# Designing a minibinder against a DUF2141 protein

The target is a DUF2141 domain-containing protein from Sphingomonadales.

Target sequence: MNRALLPLLLLPLLGSAPAPDPARLEIALAGLRSTNGDVRLCIWHSPKRFPDGKCEGEGQQIIVRAAAQVAVSVPLAPGDYAVSLLHDENGNGKLDKNLLGIPKEGVGFSQNPKLAFGPPSYAATRFDVTGDTVETIKLKYFL

Starting binder: MKKKKEKELKEFLELEEILLRMVKKGLKEAYEMAKEGDEDAFERFLKWAEKRIKRLIKIYKKIQ

In silico complex, binder last:
């Protein structure tokens, strides 16, 4: 009876640890000037095209109805993120601007950077998610 | 034709007033940001303002 001995070539160190549960990010909005239309959020994973580019491919888009109190909860892997949002009051799916390029609708960004003159950098808006995290984002209206 | 020009000039003056208000606020904000360690704040403000002024000049030239 032939019994081949197992080769000793592979001692797999394990990689069988359970995947950690995703963290939860709660995004709470403050300072909406009306309950008209929608709030459109993008959760960015990278600075690429932030914040004016398309959310798709570079982040996770969330659309919610504008209301007196708005909060969303999103499961996320631990990591580096930034949130941008717009209060799309007329429901056309984009940030409306006047002829000078000044937003006519509300915008907001994680970390609530100063927004006196143009969009913030990714660096000014980024935050780490390592466990359950709450970000309160204040709306800014320039007009 | 004269009525159309008056409407365009009124719209221009409204844009001018908005821009002046934002430039005034932006100068103050850029100063505060620089004090807080944002060394590029004034340069970013000046570039932003220049771009809007160029747009405003273009709008004015269309009315002429």
């Amino acid at each position: 009876m032939n019994r081949a001995l197992l080769p000793l070539l592979l001692l797999p160190l394990l990689g069988s640890a359970p995947a950690p549960d995703p963290a939860r990010l709660e995004i709470a909005l403050a300072g909406l000037r009306s309950t008209n239309g929608d709030v459109r959020l993008c959760i960015w994973h990278s600075p690429k095209r932030f914040p004016d580019g398309k959310c798709e491919g570079e982040g996770q888009q969330i659309i919610v109805r504008a209301a007196a109190q708005v909060a969303v909860s999103v499961p996320l892997a631990p990591g580096d993120y930034a949130v941008s949002l717009l209060h799309d009051e007329n429901g056309n799916g984009k940030l409306d601007k006047n002829l000078l390029g000044i937003p006519k609708e509300g915008v907001g960004f994680s970390q609530n950077p100063k927004l006196a003159f143009g969009p913030p950098s990714y660096a000014a808006t980024r935050f780490d998610v390592t466990g359950d995290t709450v970000e309160t984002i204040k709306l800014k209206y320039f007009l | 034709m004269k009525k159309k020009k008056e409407k365009e000039l009124k719209e221009f003056l409204e844009l001018e007033e908005i821009l002046l208000r934002m430039v005034k606020k932006g100068l103050k904000e850029a100063y505060e940001m620089a004090k807080e360690g944002d060394e590029d704040a004034f340069e970013r403000f000046l570039k932003w303002a220049e771009k809007r002024i160029k747009r405003l000049i273009k709008i004015y030239k269309k009315i002429q």

Every structure and binding outcome here comes from computation, not experiment.

1. The first round pairs Lys2→Ser, in a binder loop with no steady target contact, and Met22→Arg, where helix 1 touches target Ile102 and Phe142. Do these mutations disrupt the predicted association? No, they promote it, and this design becomes the incumbent, the base for further mutations. Arg22 keeps both contacts despite nearing the target's positive Lys140, and binder Arg44 meets target Phe117. Arginine's long stem may stand in for methionine, but neither mutation can be credited alone.

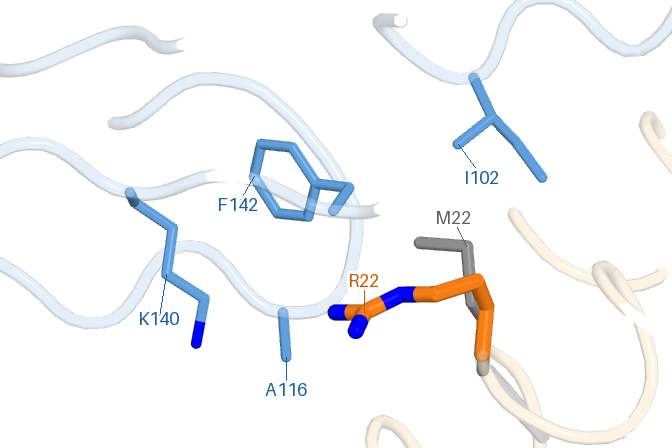
Met22→Arg beside target Ile102, Ala116, Lys140 and Phe142, with the old side chain gray, the new one orange and target residues blue. Throughout, dashed lines are the polar contacts of just the one model drawn; the text goes by what most predictions agree on, which may be fewer bonds.

2. Phe45 on helix 2 rests against target Phe117. Does Phe45→Leu gain or lose predicted affinity? It loses affinity. Leucine still touches Phe117 while neighboring contacts rearrange, so it may fit this spot less well without offering any new kind of interaction.

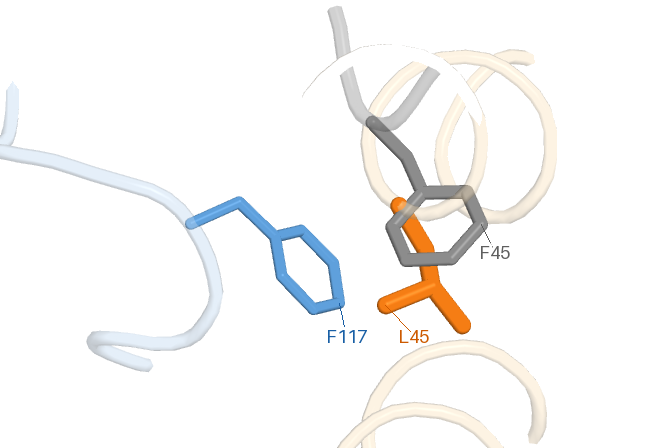
Phe45→Leu beside target Phe117.

3. Gly26 on helix 1 only grazes target Ala116 and Phe117. Is the Gly26→Val variant predicted to bind more tightly than the incumbent? No, about as tightly, so glycine stays. Valine settles against both residues, but binder Ile18 leaves target Leu143, perhaps offsetting the gain.

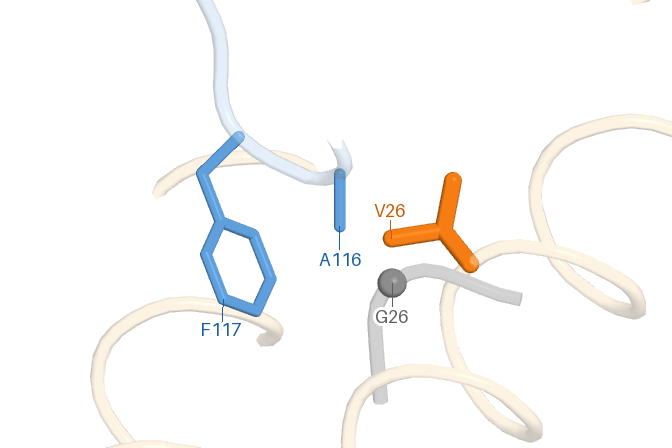
Gly26→Val near target Ala116 and Phe117.

4. This round combines Val23→Met, at a helix 1 site with no steady target contact, and Ile59→Val, where helix 2 meets target Leu99. Is predicted binding stronger or weaker? Stronger, and both mutations join the incumbent. Met23 also lacks a steady partner, Val59 still meets Leu99, and binder Arg22 leaves target Ile102. These contacts do not explain the improvement.

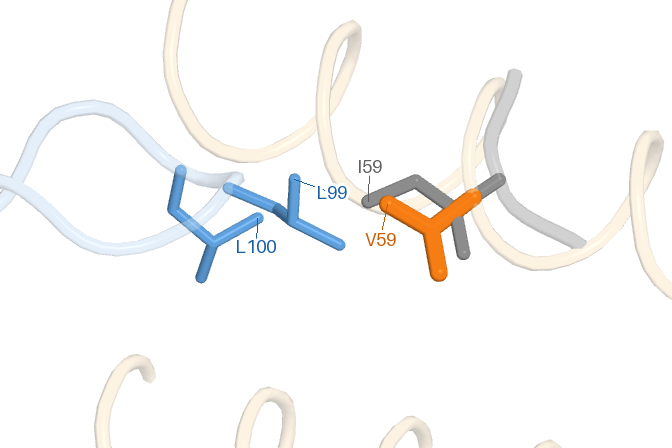
Ile59→Val next to target Leu99 and Leu100.

5. On helix 1, Leu19 lies against target Leu100, and Glu36 forms a salt bridge with target Lys114. Is Leu19→Met with Glu36→Asp beneficial, detrimental or neutral? Detrimental to predicted binding. Met19 keeps its contact, but Asp36 loses the bridge, and binder Arg55 loses its hydrogen bond to Leu100. Aspartate is probably too short to reach, though either mutation could carry the cost.

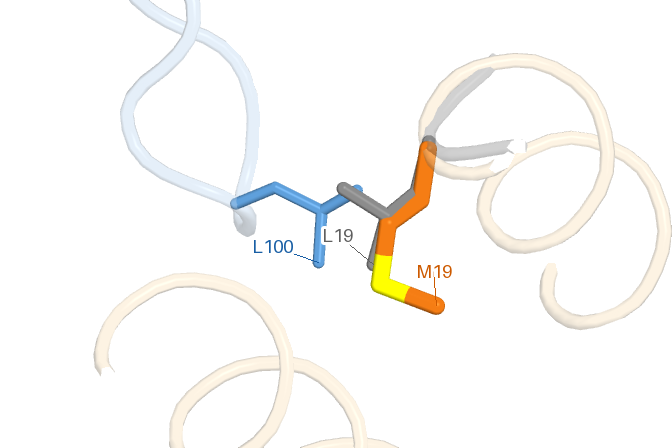
Leu19→Met beside target Leu100.

6. Arg52 on helix 2 donates a hydrogen bond to the backbone of target Leu100. Does the Arg52→Glu variant retain less predicted affinity than the incumbent? Yes, far less, and the binder can no longer be placed reliably on the target. Glutamate reverses the charge and cannot donate to a backbone carbonyl, which plausibly removes an anchor.

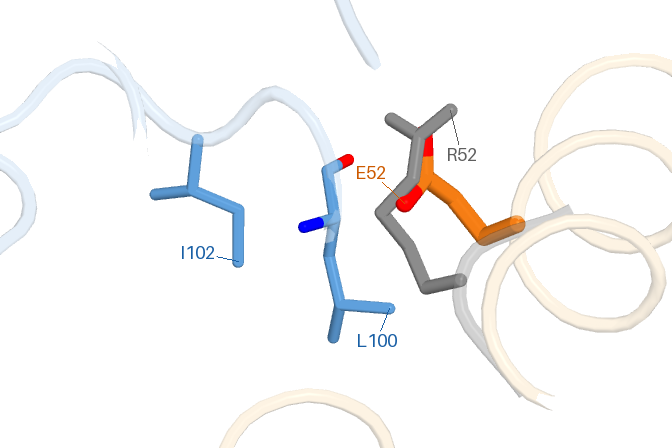
Arg52→Glu with target Leu100 and Ile102.

7. Binder Arg22 touches target Phe142 and sits near the like charge of target Lys140. Does Arg22→Tyr disrupt the modelled association? Yes, severely. Tyrosine keeps the Phe142 contact, bonds to that residue's backbone and removes the apparent repulsion. The contacts look favorable and leave the loss unexplained.

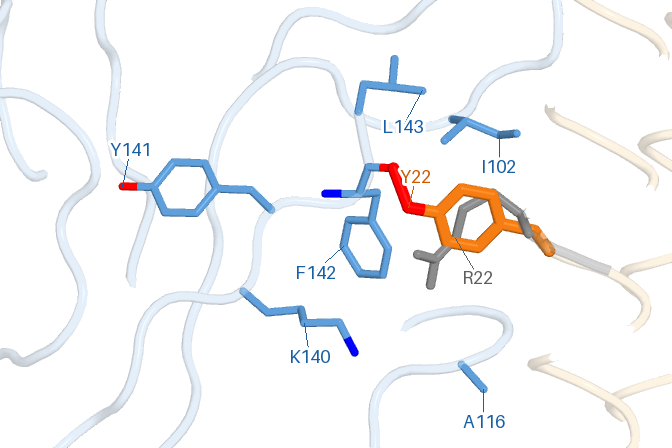
Arg22→Tyr among target Ile102, Ala116 and Lys140 through Leu143.

8. Glu29 on helix 1 touches target Lys114 and Ala116 and hydrogen-bonds to the latter's backbone. Tell me whether Glu29→Asp gains or loses affinity. Neither; predicted affinity is about the same, and the incumbent keeps glutamate. The shorter aspartate retains only the packing against Ala116, suggesting that the other interactions contribute little here.

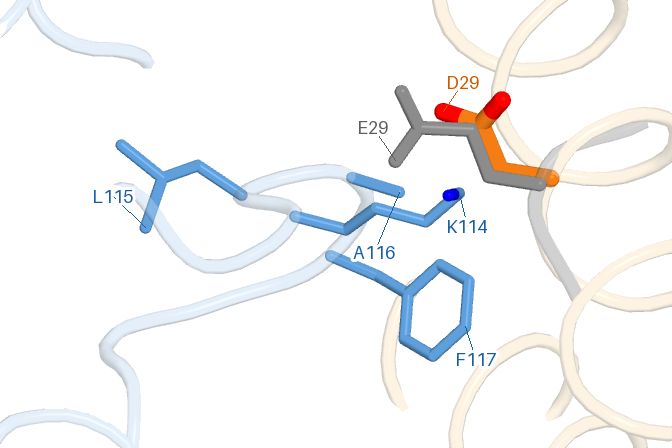
Glu29→Asp alongside target Lys114 through Phe117.

9. Now take Arg22→Gln, beside target Phe142 and Lys140, with Val59→Ile, which restores the original residue against target Leu99. Is this variant expected to bind more tightly than the incumbent? No, less tightly. Both packing contacts persist, and Gln22 bonds to the backbone of Phe142. Each mutation removes part of an earlier successful pair, so either could be responsible.

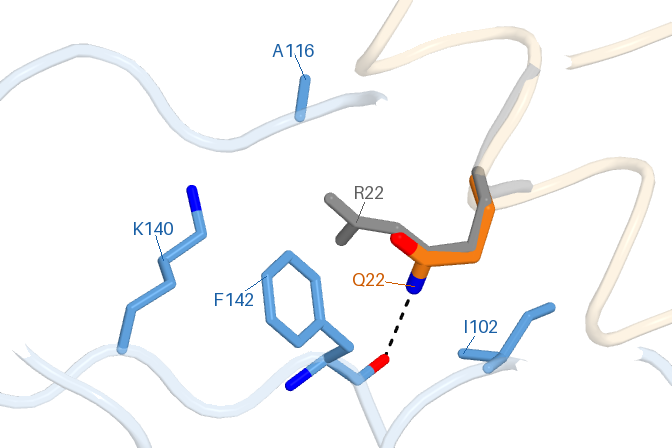
Arg22→Gln with target Ile102, Ala116, Lys140 and Phe142.

10. On helix 2, Arg52 bonds to the backbone of target Leu100 while Leu56 leans on the same residue. Which word fits predicted binding after Arg52→Gln and Leu56→Phe: stronger or weaker? Weaker, by a wide margin. Phe56 maintains contact, but Gln52 merely brushes target Leu100 and Ile102. Losing arginine's hydrogen bond is a likely cause, consistent with round 6, although the bulkier phenylalanine may contribute.

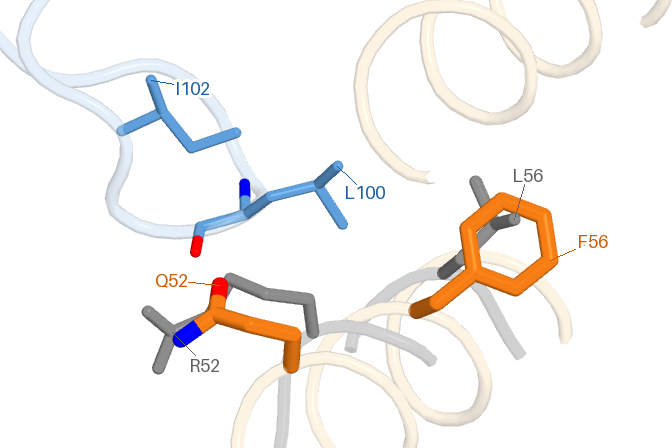
Arg52→Gln and Leu56→Phe near target Leu100 and Ile102.

11. Leu15 on helix 1 nestles against target Asn98, Leu99 and Leu100. Would you call Leu15→Pro beneficial, detrimental or neutral? Strongly detrimental in the prediction, which yields no trustworthy bound arrangement. Proline lacks the backbone hydrogen that a helix relies on, so it probably distorts the helix as well as removing leucine's hydrophobic contact.

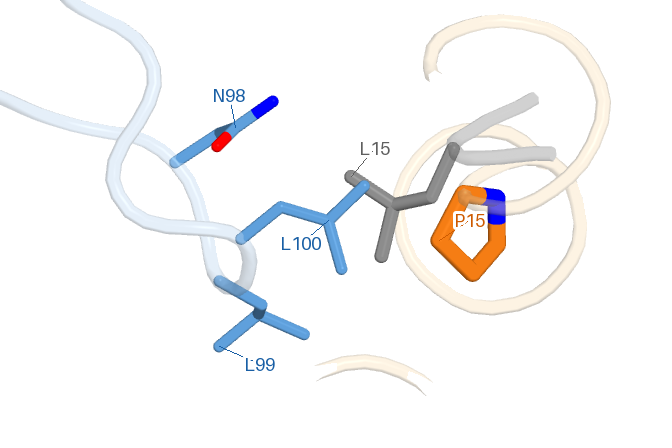
Leu15→Pro with target Asn98, Leu99 and Leu100.

12. Trp48 on helix 2 presses against target Phe117. Does Trp48→Tyr leave less predicted affinity than the incumbent has? Yes, much less. Tyrosine still reaches Phe117, but binder Met33 parts from target Lys114, and binder Arg55 loses its bond to target Leu100. Tryptophan's broader ring may seat the whole interface in a way that tyrosine cannot.

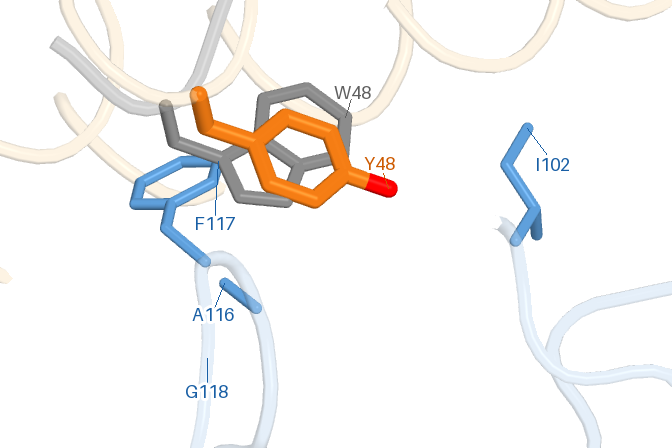
Trp48→Tyr among target Ile102, Ala116, Phe117 and Gly118.

13. On helix 1, Glu29 touches target Lys114 and bonds to target Ala116, while Ala30 sits against target Phe117. Do Glu29→His and Ala30→Thr disrupt the predicted association? Yes, they do. His29 touches all three but lacks the hydrogen bond, Thr30 scarcely reaches Phe117, and binder Arg44 loses that ring. Since the bond seemed dispensable in round 8, histidine's bulk or threonine's branching may matter more.

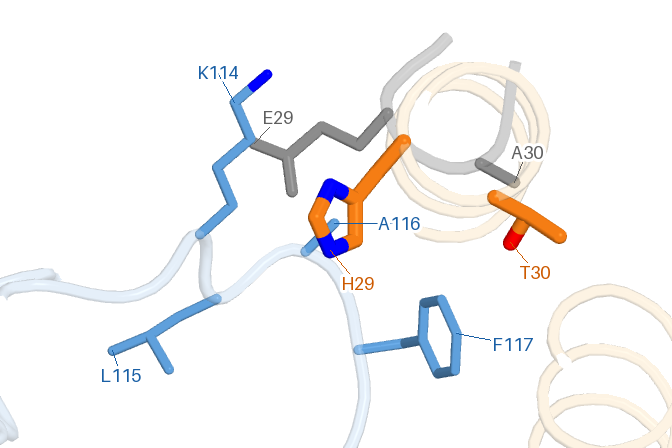
Glu29→His and Ala30→Thr alongside target Lys114 through Phe117.

14. Return to binder Phe45, which lies against target Phe117. Does Phe45→Gln gain or lose predicted affinity? It gains affinity and enters the incumbent. Gln45 touches target Leu115 and Ala116 and hydrogen-bonds to the target backbone from Ala116 through Pro119. Phe117 now meets binder Arg22, Met23 and Leu27 instead of Ala30 and Met33. Glutamine's amide can both donate and accept hydrogen bonds, so it likely holds this loop in a way unavailable to phenylalanine or leucine.

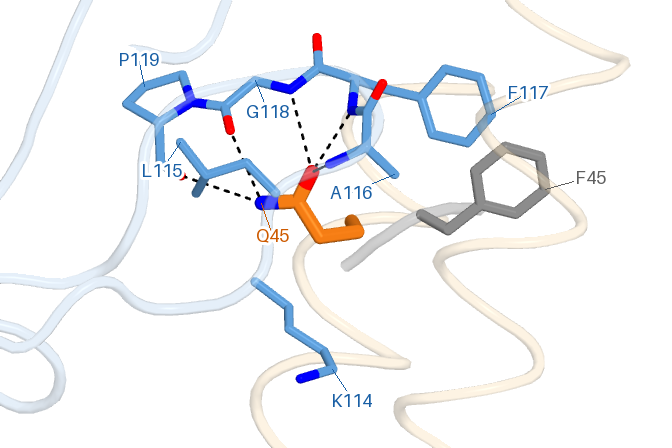
Phe45→Gln with target Lys114 through Pro119, the old binder superimposed on the new pose.

15. Leu27 on helix 1 now touches target Phe117. Is the Leu27→Phe variant predicted to bind more tightly than the incumbent? No, far less tightly. Phe27 makes no lasting target contact, binder Met23 loses Phe117, and binder Arg44 loses its bonds to the backbone of target Pro119 and Pro120. The larger ring probably does not fit the space around Phe117.

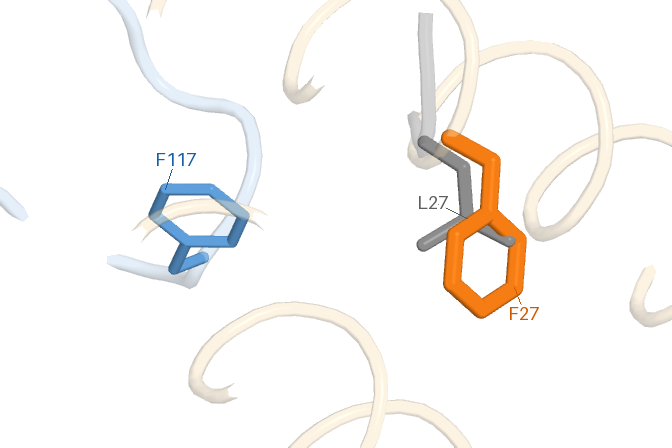
Leu27→Phe with target Phe117.

16. Ile18 on helix 1 only skims target Asn98 and Leu143. Pick the word for predicted binding after Ile18→Gln: stronger or weaker? Neither; it is about equal, and the incumbent stands. Gln18 hydrogen-bonds to Asn98 and rests on Leu143, but the cost of taking its amide out of water may cancel the benefit.

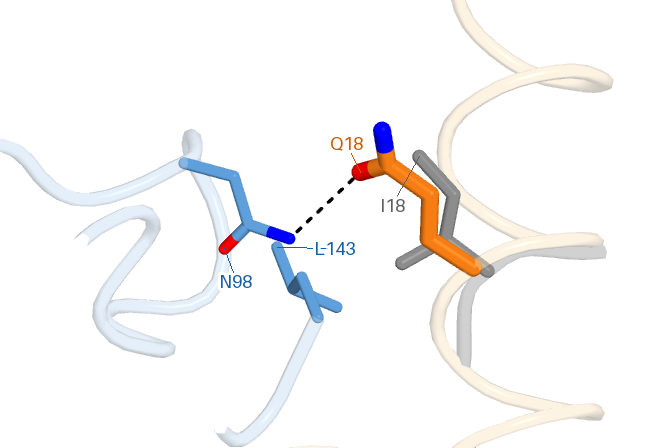
Ile18→Gln near target Asn98 and Leu143.

The best design is the incumbent from round 14, carrying Lys2→Ser, Met22→Arg, Val23→Met, Phe45→Gln and Ile59→Val. It is predicted to bind far better than the starting binder, and its interface is modelled with confidence.

Final binder: MSKKKEKELKEFLELEEILLRRMKKGLKEAYEMAKEGDEDAFERQLKWAEKRIKRLIKVYKKIQ

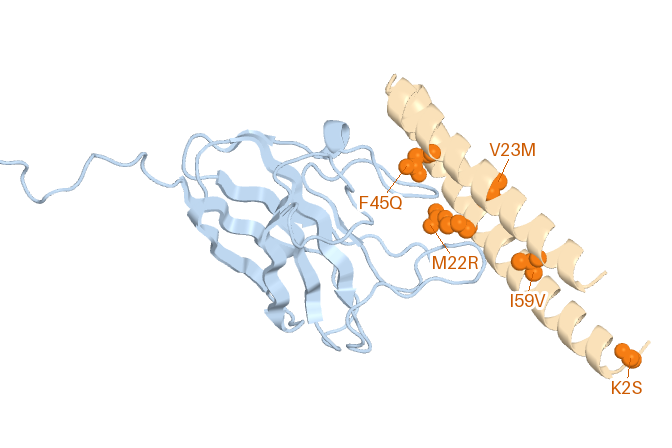
The final complex, with the target pale blue, the binder pale orange and side chains that differ from the start as orange spheres.

So what does this target want from a binder? The predictions favor covering the hydrophobic side chains of its loops while hydrogen-bonding to their backbone. Around target Phe117, that means the broad ring of binder Trp48, with the aliphatic Met23, Leu27 and Ala49 alongside. The same loop's backbone takes hydrogen bonds from an amide at binder position 45 and an arginine at 44.

At target Leu99 and Leu100, the favored design supplies leucines at binder positions 15, 19 and 56, plus long hydrogen-bond donors in Arg52 and Arg55. The predictions also favor binder Arg22 against target Phe142, despite the nearby positive charge, and possibly the full reach of binder Glu36 toward target Lys114.

On the binder, they argue against proline at 15, tyrosine at 22 or 48, phenylalanine at 27, leucine at 45 and a negative charge at 52. Added contact alone, as at positions 18 and 26, brings no clear predicted gain.